Engineer: How does a small protein grip a site that mixes exposed strand backbone, which needs hydrogen-bond partners, with aromatic and charged side chains? The target is an LGFP repeat-containing protein from Streptomyces.

Target sequence: MFQHGIVIWHPDAAFAVYGDILDKFWATDAERRWGFPTMDEADAGPAPNGTRGRYQFFEQGLFMWSPQTGTHVVHGAIYQAFNAGGHEGVFGYPVGDEADEPGGKVQKFQNASIHWNPDRGTWTTTN

Starting minibinder: MIRVRMLNADGTELLAVEAPDNAKVDVEPGLTPDDIKVDVIIPIGEGWLPVRAYLPKDAIIVIQ

Backbone model:
Amino acid sequence: MFQHGIVIWHPDAAFAVYGDILDKFWATDAERRWGFPTMDEADAGPAPNGTRGRYQFFEQGLFMWSPQTGTHVVHGAIYQAFNAGGHEGVFGYPVGDEADEPGGKVQKFQNASIHWNPDRGTWTTTN
Amino acid sequence: MIRVRMLNADGTELLAVEAPDNAKVDVEPGLTPDDIKVDVIIPIGEGWLPVRAYLPKDAIIVIQ
């Protein structure tokens, strides 16, 4: 016996969450942390190395999955830089969650890392 | 088939879910003190699918 997924309704819309994205959602405090899904899962674009995967926006984060990387969430200031800088087509898929580094945060992607601190904002380094 | 209707306190309908007779309806506290979480748990094959709604705490749930 297993859960096929979940459909979450909040006024005016319902969206399904399933598969590896659902597993990550549950593991990271679900709607309490990320709010409600704002779309069904959809095909994302190719990374520079050809990786393909899926994505789903939630109110407070972007869940991205590929067979090569698993599911990781891009959120906050690092998401803003990811979005402005060209998404997975430029950076590739996230290979890990946002992590601490001296003075700030970093998230690694297949093709680059995006860094943040309160004084500088975001910047990118190549992998 | 059952029909699970979720209504405002004034009787206007927020949502209705059609489900098999063996679906389970769970009501629990929501994300805030002012809402409730309603799961309509639909059996499918060897598994299940919840349809989850967050409603005002004074919502009315009718199963028909």

Analyst: The starting binder lays its fifth strand along a target strand and packs side chains around that pairing. All structures and binding effects here are computed estimates, with no experimental test behind them.

Engineer: Take binder edits Leu31Val and Glu46Pro, both in loops. Leu31 rests against target Glu31, Arg32 and Phe36, while Glu46 grazes target Met1 and Phe2.

Analyst: The pair is strongly disfavored by the calculation, and no reliable binding arrangement emerges. Valine may reach too little, or proline may distort its loop; the effects cannot be separated.

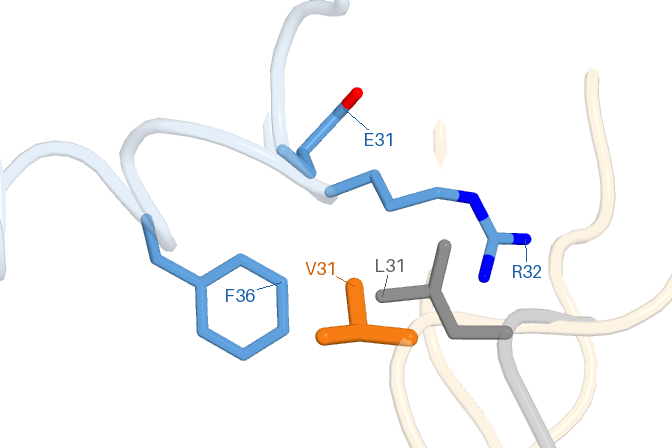
Leu31Val near target Glu31, Arg32 and Phe36, with the old side chain gray, the new one orange and target residues blue. Throughout, dashed lines are the polar contacts of just the one model drawn; the text follows the consensus of the predictions, so the two can differ.

Engineer: What about Arg52Gly? This fifth-strand arginine touches target Ile6, pairs its backbone with Val7 and Trp9, and forms a salt bridge with Glu31.

Analyst: It is predicted to bind far more weakly, and its placement becomes uncertain. Glycine removes the charge and packing surface, and its flexibility probably loosens the strand.

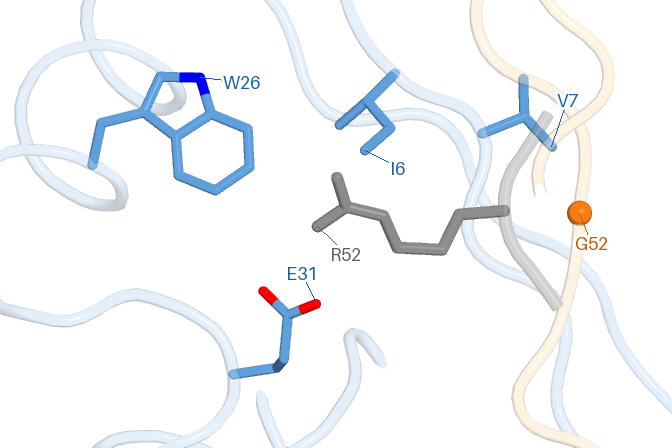
Arg52Gly overlaid on the earlier pose, beside target Ile6, Val7, Trp26 and Glu31.

Engineer: And Tyr54Phe, on the same strand? The tyrosine lies against target Glu31 and Phe36 and hydrogen-bonds to that glutamate.

Analyst: This variant ranks lower, without a dependable bound structure. Only the hydroxyl is removed, which suggests that its hydrogen bond matters.

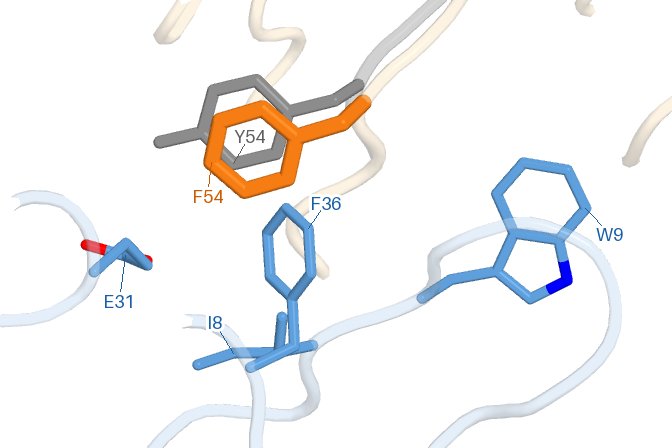
Tyr54Phe among target Ile8, Trp9, Glu31 and Phe36.

Engineer: Binder Pro50 touches target Gln3 and Ile6 and makes a backbone hydrogen bond with Val7. How does Pro50Leu fare?

Analyst: It is predicted to bind more weakly, with contacts too uncertain to describe. Leucine may fit poorly in the space that the compact ring occupies.

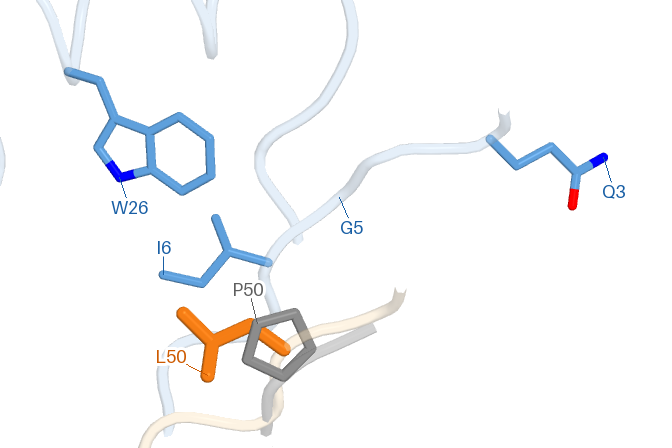
Pro50Leu beside target Gln3, Gly5, Ile6 and Trp26.

Engineer: Suppose Arg52Glu comes with Ala53Arg, changing both the salt-bridge partner of target Glu31 and an alanine against target Trp9.

Analyst: That ranks far lower, and the binder finds no convincing position. Glutamate could repel target Glu31, and arginine could crowd Trp9, but either or both may be responsible.

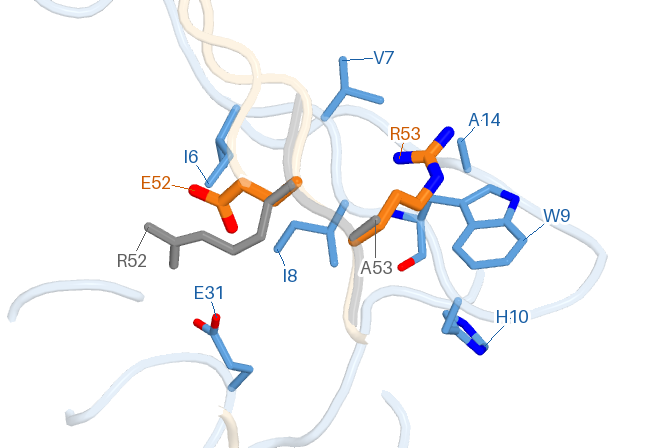
Arg52Glu and Ala53Arg overlaid on the earlier pose, with target residues including Ile6, Trp9 and Glu31.

Engineer: What of Ile44Arg with Pro50Ile? Fourth-strand Ile44 contacts target His4 through packing and a backbone hydrogen bond; Pro50 meets target Gln3, Ile6 and Val7.

Analyst: The pair is predicted to bind more tightly and becomes the working design. Arg44 only brushes target Met1, while Ile50 touches Ile6 and pairs with the backbones of both Gly5 and Val7. Binder Trp48 shifts from target Met1 and Phe2, gaining hydrogen bonds to Gln3 and His4.

Unlike proline, isoleucine has a backbone NH to extend strand pairing. Leucine has one too, however, so isoleucine's strand-friendly branching or the accompanying Arg44 probably contributes.

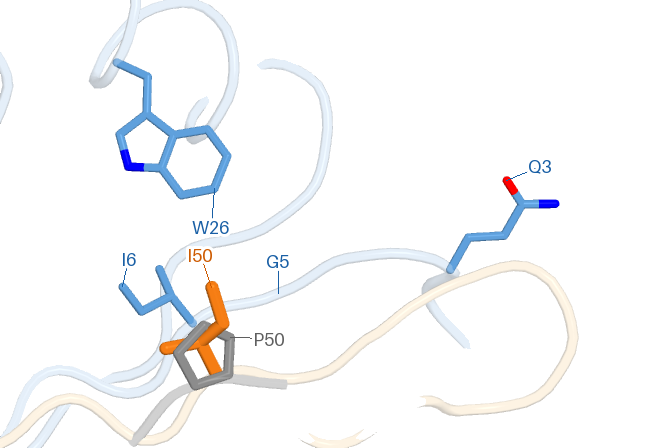
Pro50Ile beside target Gln3, Gly5, Ile6 and Trp26.

Engineer: On the binder's second strand, Leu14 leans on target Trp9. What does Leu14Trp do?

Analyst: It is disfavored relative to the working design. The new ring reaches target Trp9 and Pro11, but binder Ala53 and Leu55 lose Trp9, and Tyr54 loses target Ile8. The added bulk may disturb neighboring packing in this sequence.

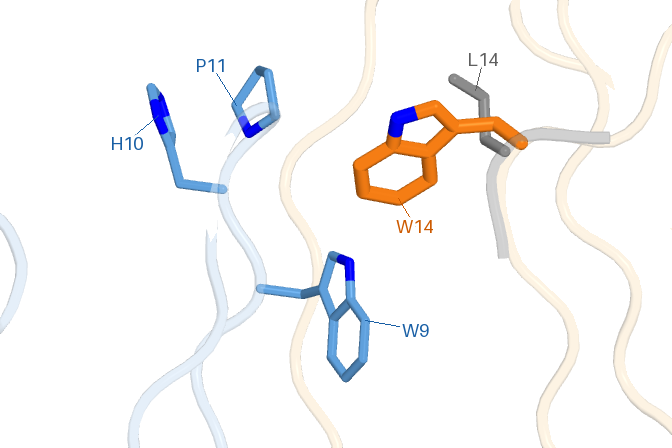
Leu14Trp near target Trp9, His10 and Pro11.

Engineer: And Leu14Trp with Val62Glu, at a sixth-strand position lacking any persistent target contact?

Analyst: This ranks lower too. Trp14 meets target Trp9, Glu62 stays unengaged, and binder Ala53 and Leu55 again lose Trp9, apparently the same disturbance.

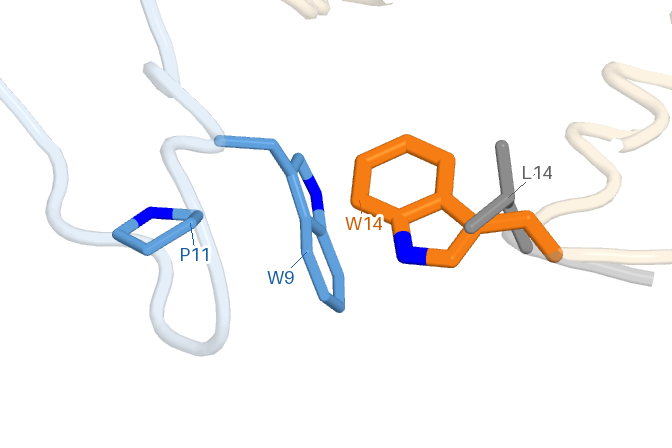
Leu14Trp with target Trp9 and Pro11.

Engineer: How about Leu14Trp with Lys37Met? That fourth-strand lysine has no regular partner on the target.

Analyst: The prediction is weaker binding. Trp14 spans target Trp9, His10 and Pro11, while Met37 makes no lasting contact. Binder Ala53 and Leu55 lose Trp9, and Trp48 loses its backbone bond to target Gln3, which may outweigh the ring's wider reach.

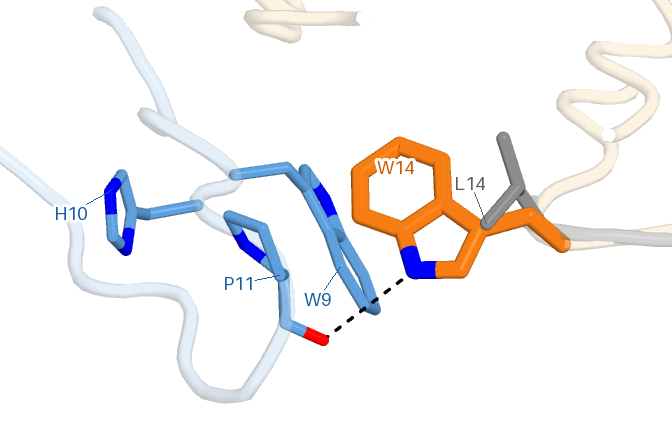
Leu14Trp alongside target Trp9, His10 and Pro11.

Engineer: Binder Leu55, in the pairing strand, also sits against target Trp9. What happens with Leu55Tyr?

Analyst: It is predicted to be severely damaging. Tyrosine keeps no stable contact, binder Leu14 and Ala53 lose target Trp9, and Tyr54 loses target Ile8. The larger ring probably cannot fit this cluster.

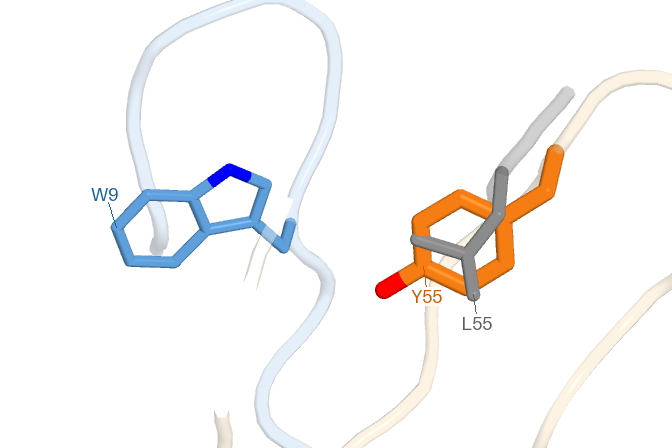
Leu55Tyr near target Trp9.

Engineer: Consider Asn8Lys with Leu14Trp. Binder Asn8 is a loop residue without consistent target contact, and Leu14 still touches target Trp9.

Analyst: This combination is favored by the calculation, and both edits join the working design. Trp14 covers target Trp9 and Pro11, without the earlier losses nearby. Since Leu14Trp alone ranks lower, Asn8Lys makes the difference in this context. Lys8 has no lasting target partner, so the contacts do not explain how.

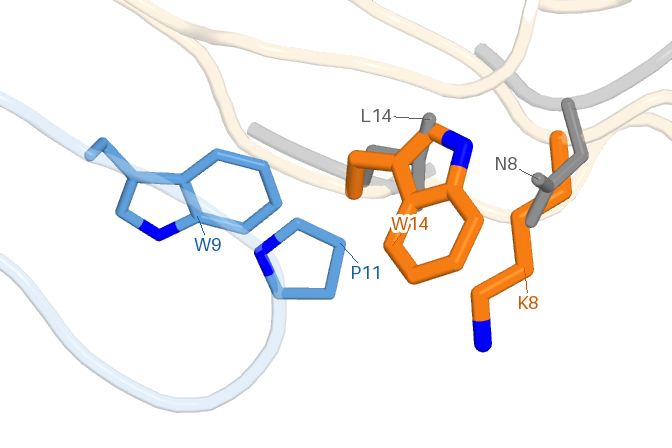
Leu14Trp and Asn8Lys, with target Trp9 and Pro11.

Engineer: What about Ile41Thr, on the fourth strand and off the interface?

Analyst: It is predicted to be tolerated, ranking about the same, and is not kept. Threonine also stays clear of the target, which may explain the indifference.

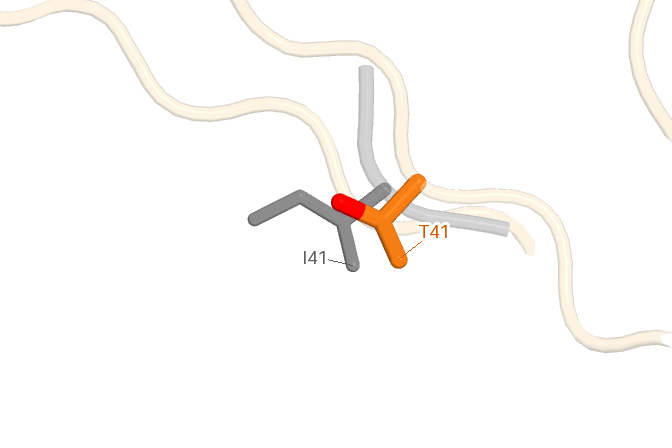
Ile41Thr, with no target residue close enough to draw.

Engineer: And Ile2Lys, at a first-strand position that does not engage the target?

Analyst: The ranking is essentially unchanged, and lysine finds no steady partner either. The working design retains Ile2.

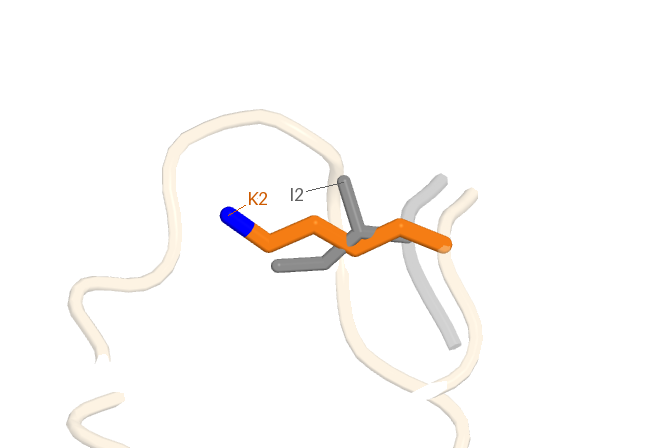
Ile2Lys, with no target residue within drawing range.

Engineer: How does Lys37Met fare as a single edit now? The lysine still has no sustained target contact.

Analyst: It is predicted to be advantageous and is carried forward. Met37 also remains off the interface, so contacts offer no explanation. An effect on the binder's own fold is possible, although this edit did not rescue Leu14Trp before Lys8 was present.

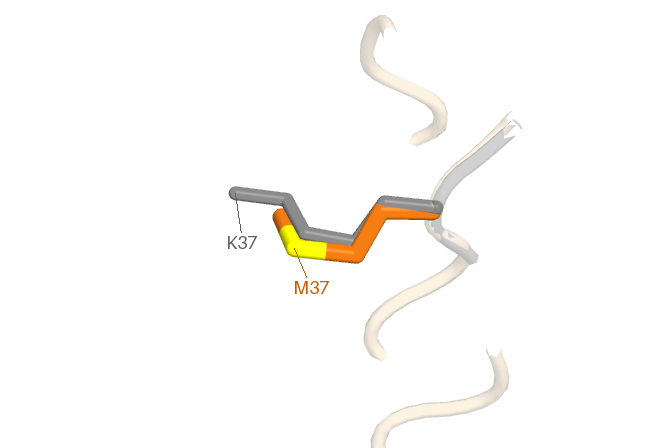
Lys37Met, with no target residue near enough to show.

Engineer: Take Trp48Arg with Tyr54Leu. Trp48 now nestles against target His4, Gly5, Leu22 and Trp26. Tyr54 touches target Ile8, Glu31 and Phe36, with hydrogen bonds to Trp9 and Glu31.

Analyst: The variant ranks far lower and yields no trustworthy complex. Removing both rings probably sacrifices broad packing and side-chain hydrogen bonds, though each edit's share is unknown.

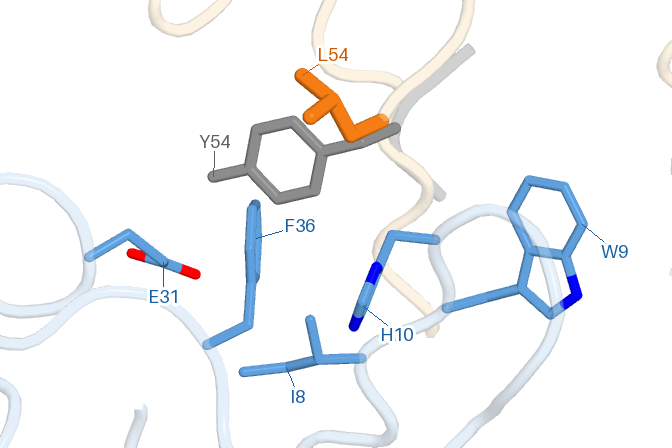
Tyr54Leu among target Ile8, Trp9, His10, Glu31 and Phe36.

Engineer: What about Leu31Asn with Ile50His? Leu31 covers target Glu31, Arg32 and Phe36; Ile50 touches target Ile6 and Trp26 while pairing with Gly5 and Val7.

Analyst: Much weaker binding is predicted. His50 keeps those partners, while Asn31 trades its packing for a hydrogen bond to the backbone of target Glu31. Lost hydrophobic cover is a plausible cause, but polar histidine may also suit its surroundings poorly.

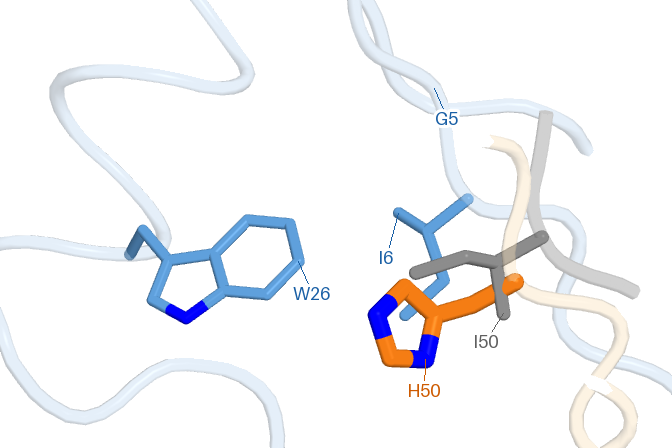
Ile50His beside target Gly5, Ile6 and Trp26.

Engineer: And Glu46His with Leu55Arg? Glu46 now lies against target Phe2, and Leu55 against target Trp9.

Analyst: The calculation strongly disfavors them. His46 only skims target His4, and Arg55 holds no steady contact. Binder Ala53 loses target Trp9, although Tyr54 gains His10. A charge may be unwelcome in the Trp9 cluster, and losing Phe2 could add to the cost.

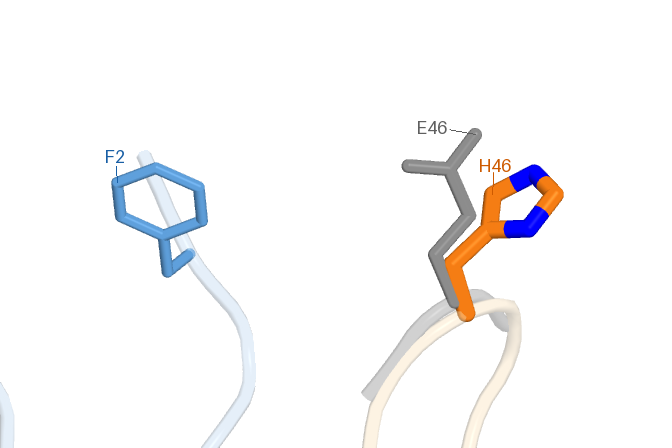
Glu46His near target Phe2.

Engineer: Binder Leu15, on the second strand, and Leu55 both touch target Trp9. How do Leu15Ile and Leu55Ser fare together?

Analyst: They are predicted to be highly damaging. Ile15 keeps Trp9, but Ser55 and Ala53 do not. Binder Trp14 loses target Pro11 and Leu49 loses Gly5, while Tyr54 gains His10. Serine is probably too small and polar to replace leucine, though Ile15 may contribute.

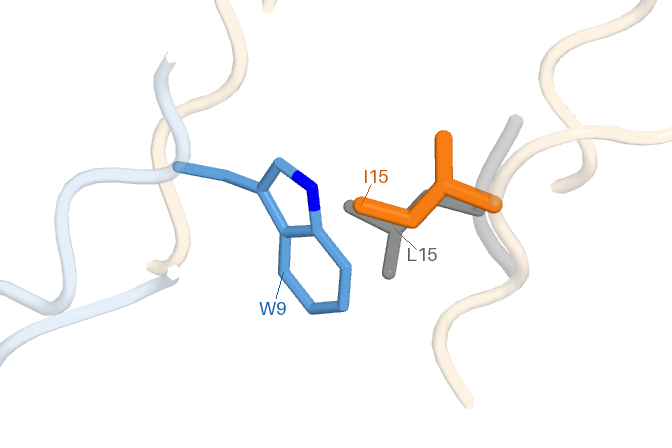
Leu15Ile beside target Trp9.

Engineer: Which design ranks highest overall?

Analyst: The one carrying Asn8Lys, Leu14Trp, Lys37Met, Ile44Arg and Pro50Ile. It ranks far higher than the start, with a confidently predicted interface.

Final sequence: MIRVRMLKADGTEWLAVEAPDNAKVDVEPGLTPDDIMVDVIIPRGEGWLIVRAYLPKDAIIVIQ

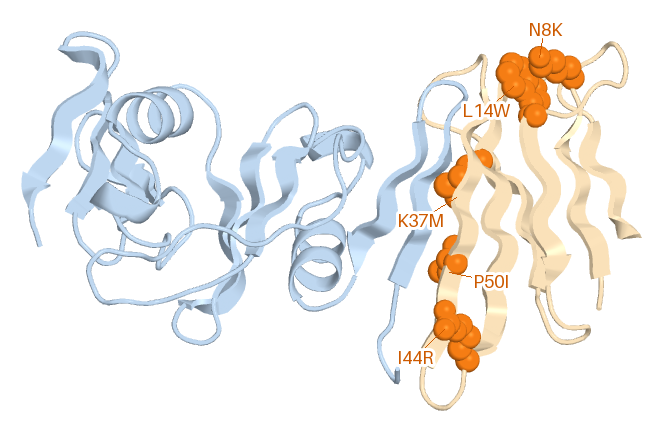
The whole final complex, with the target pale blue, the binder pale orange and side chains that differ from the start as orange spheres.

Engineer: What does this target want from a binder?

Analyst: The predictions favor a strand that pairs with the backbone of target Gly5, Val7 and Trp9. Along it, binder Trp48 supplies a broad ring against target His4, Leu22 and Trp26, and Ile50, introduced with Arg44, supplies a backbone NH and branched hydrophobic packing. Positively charged Arg52 and hydroxyl-bearing Tyr54 both engage target Glu31, while nonpolar binder Leu31 covers the patch around target Phe36.

Around target Trp9, they favor a snug cluster of binder Leu15, small Ala53 and Leu55, with Trp14 favored only alongside Lys8. Met37 helps for reasons the contacts leave open. The calculations argue against removing or reversing the charge at binder position 52, dropping the hydroxyl at 54, or putting aromatic, charged or small polar residues at 55. Replacing Leu31 or Trp48 also looks risky, though that evidence comes only from paired edits.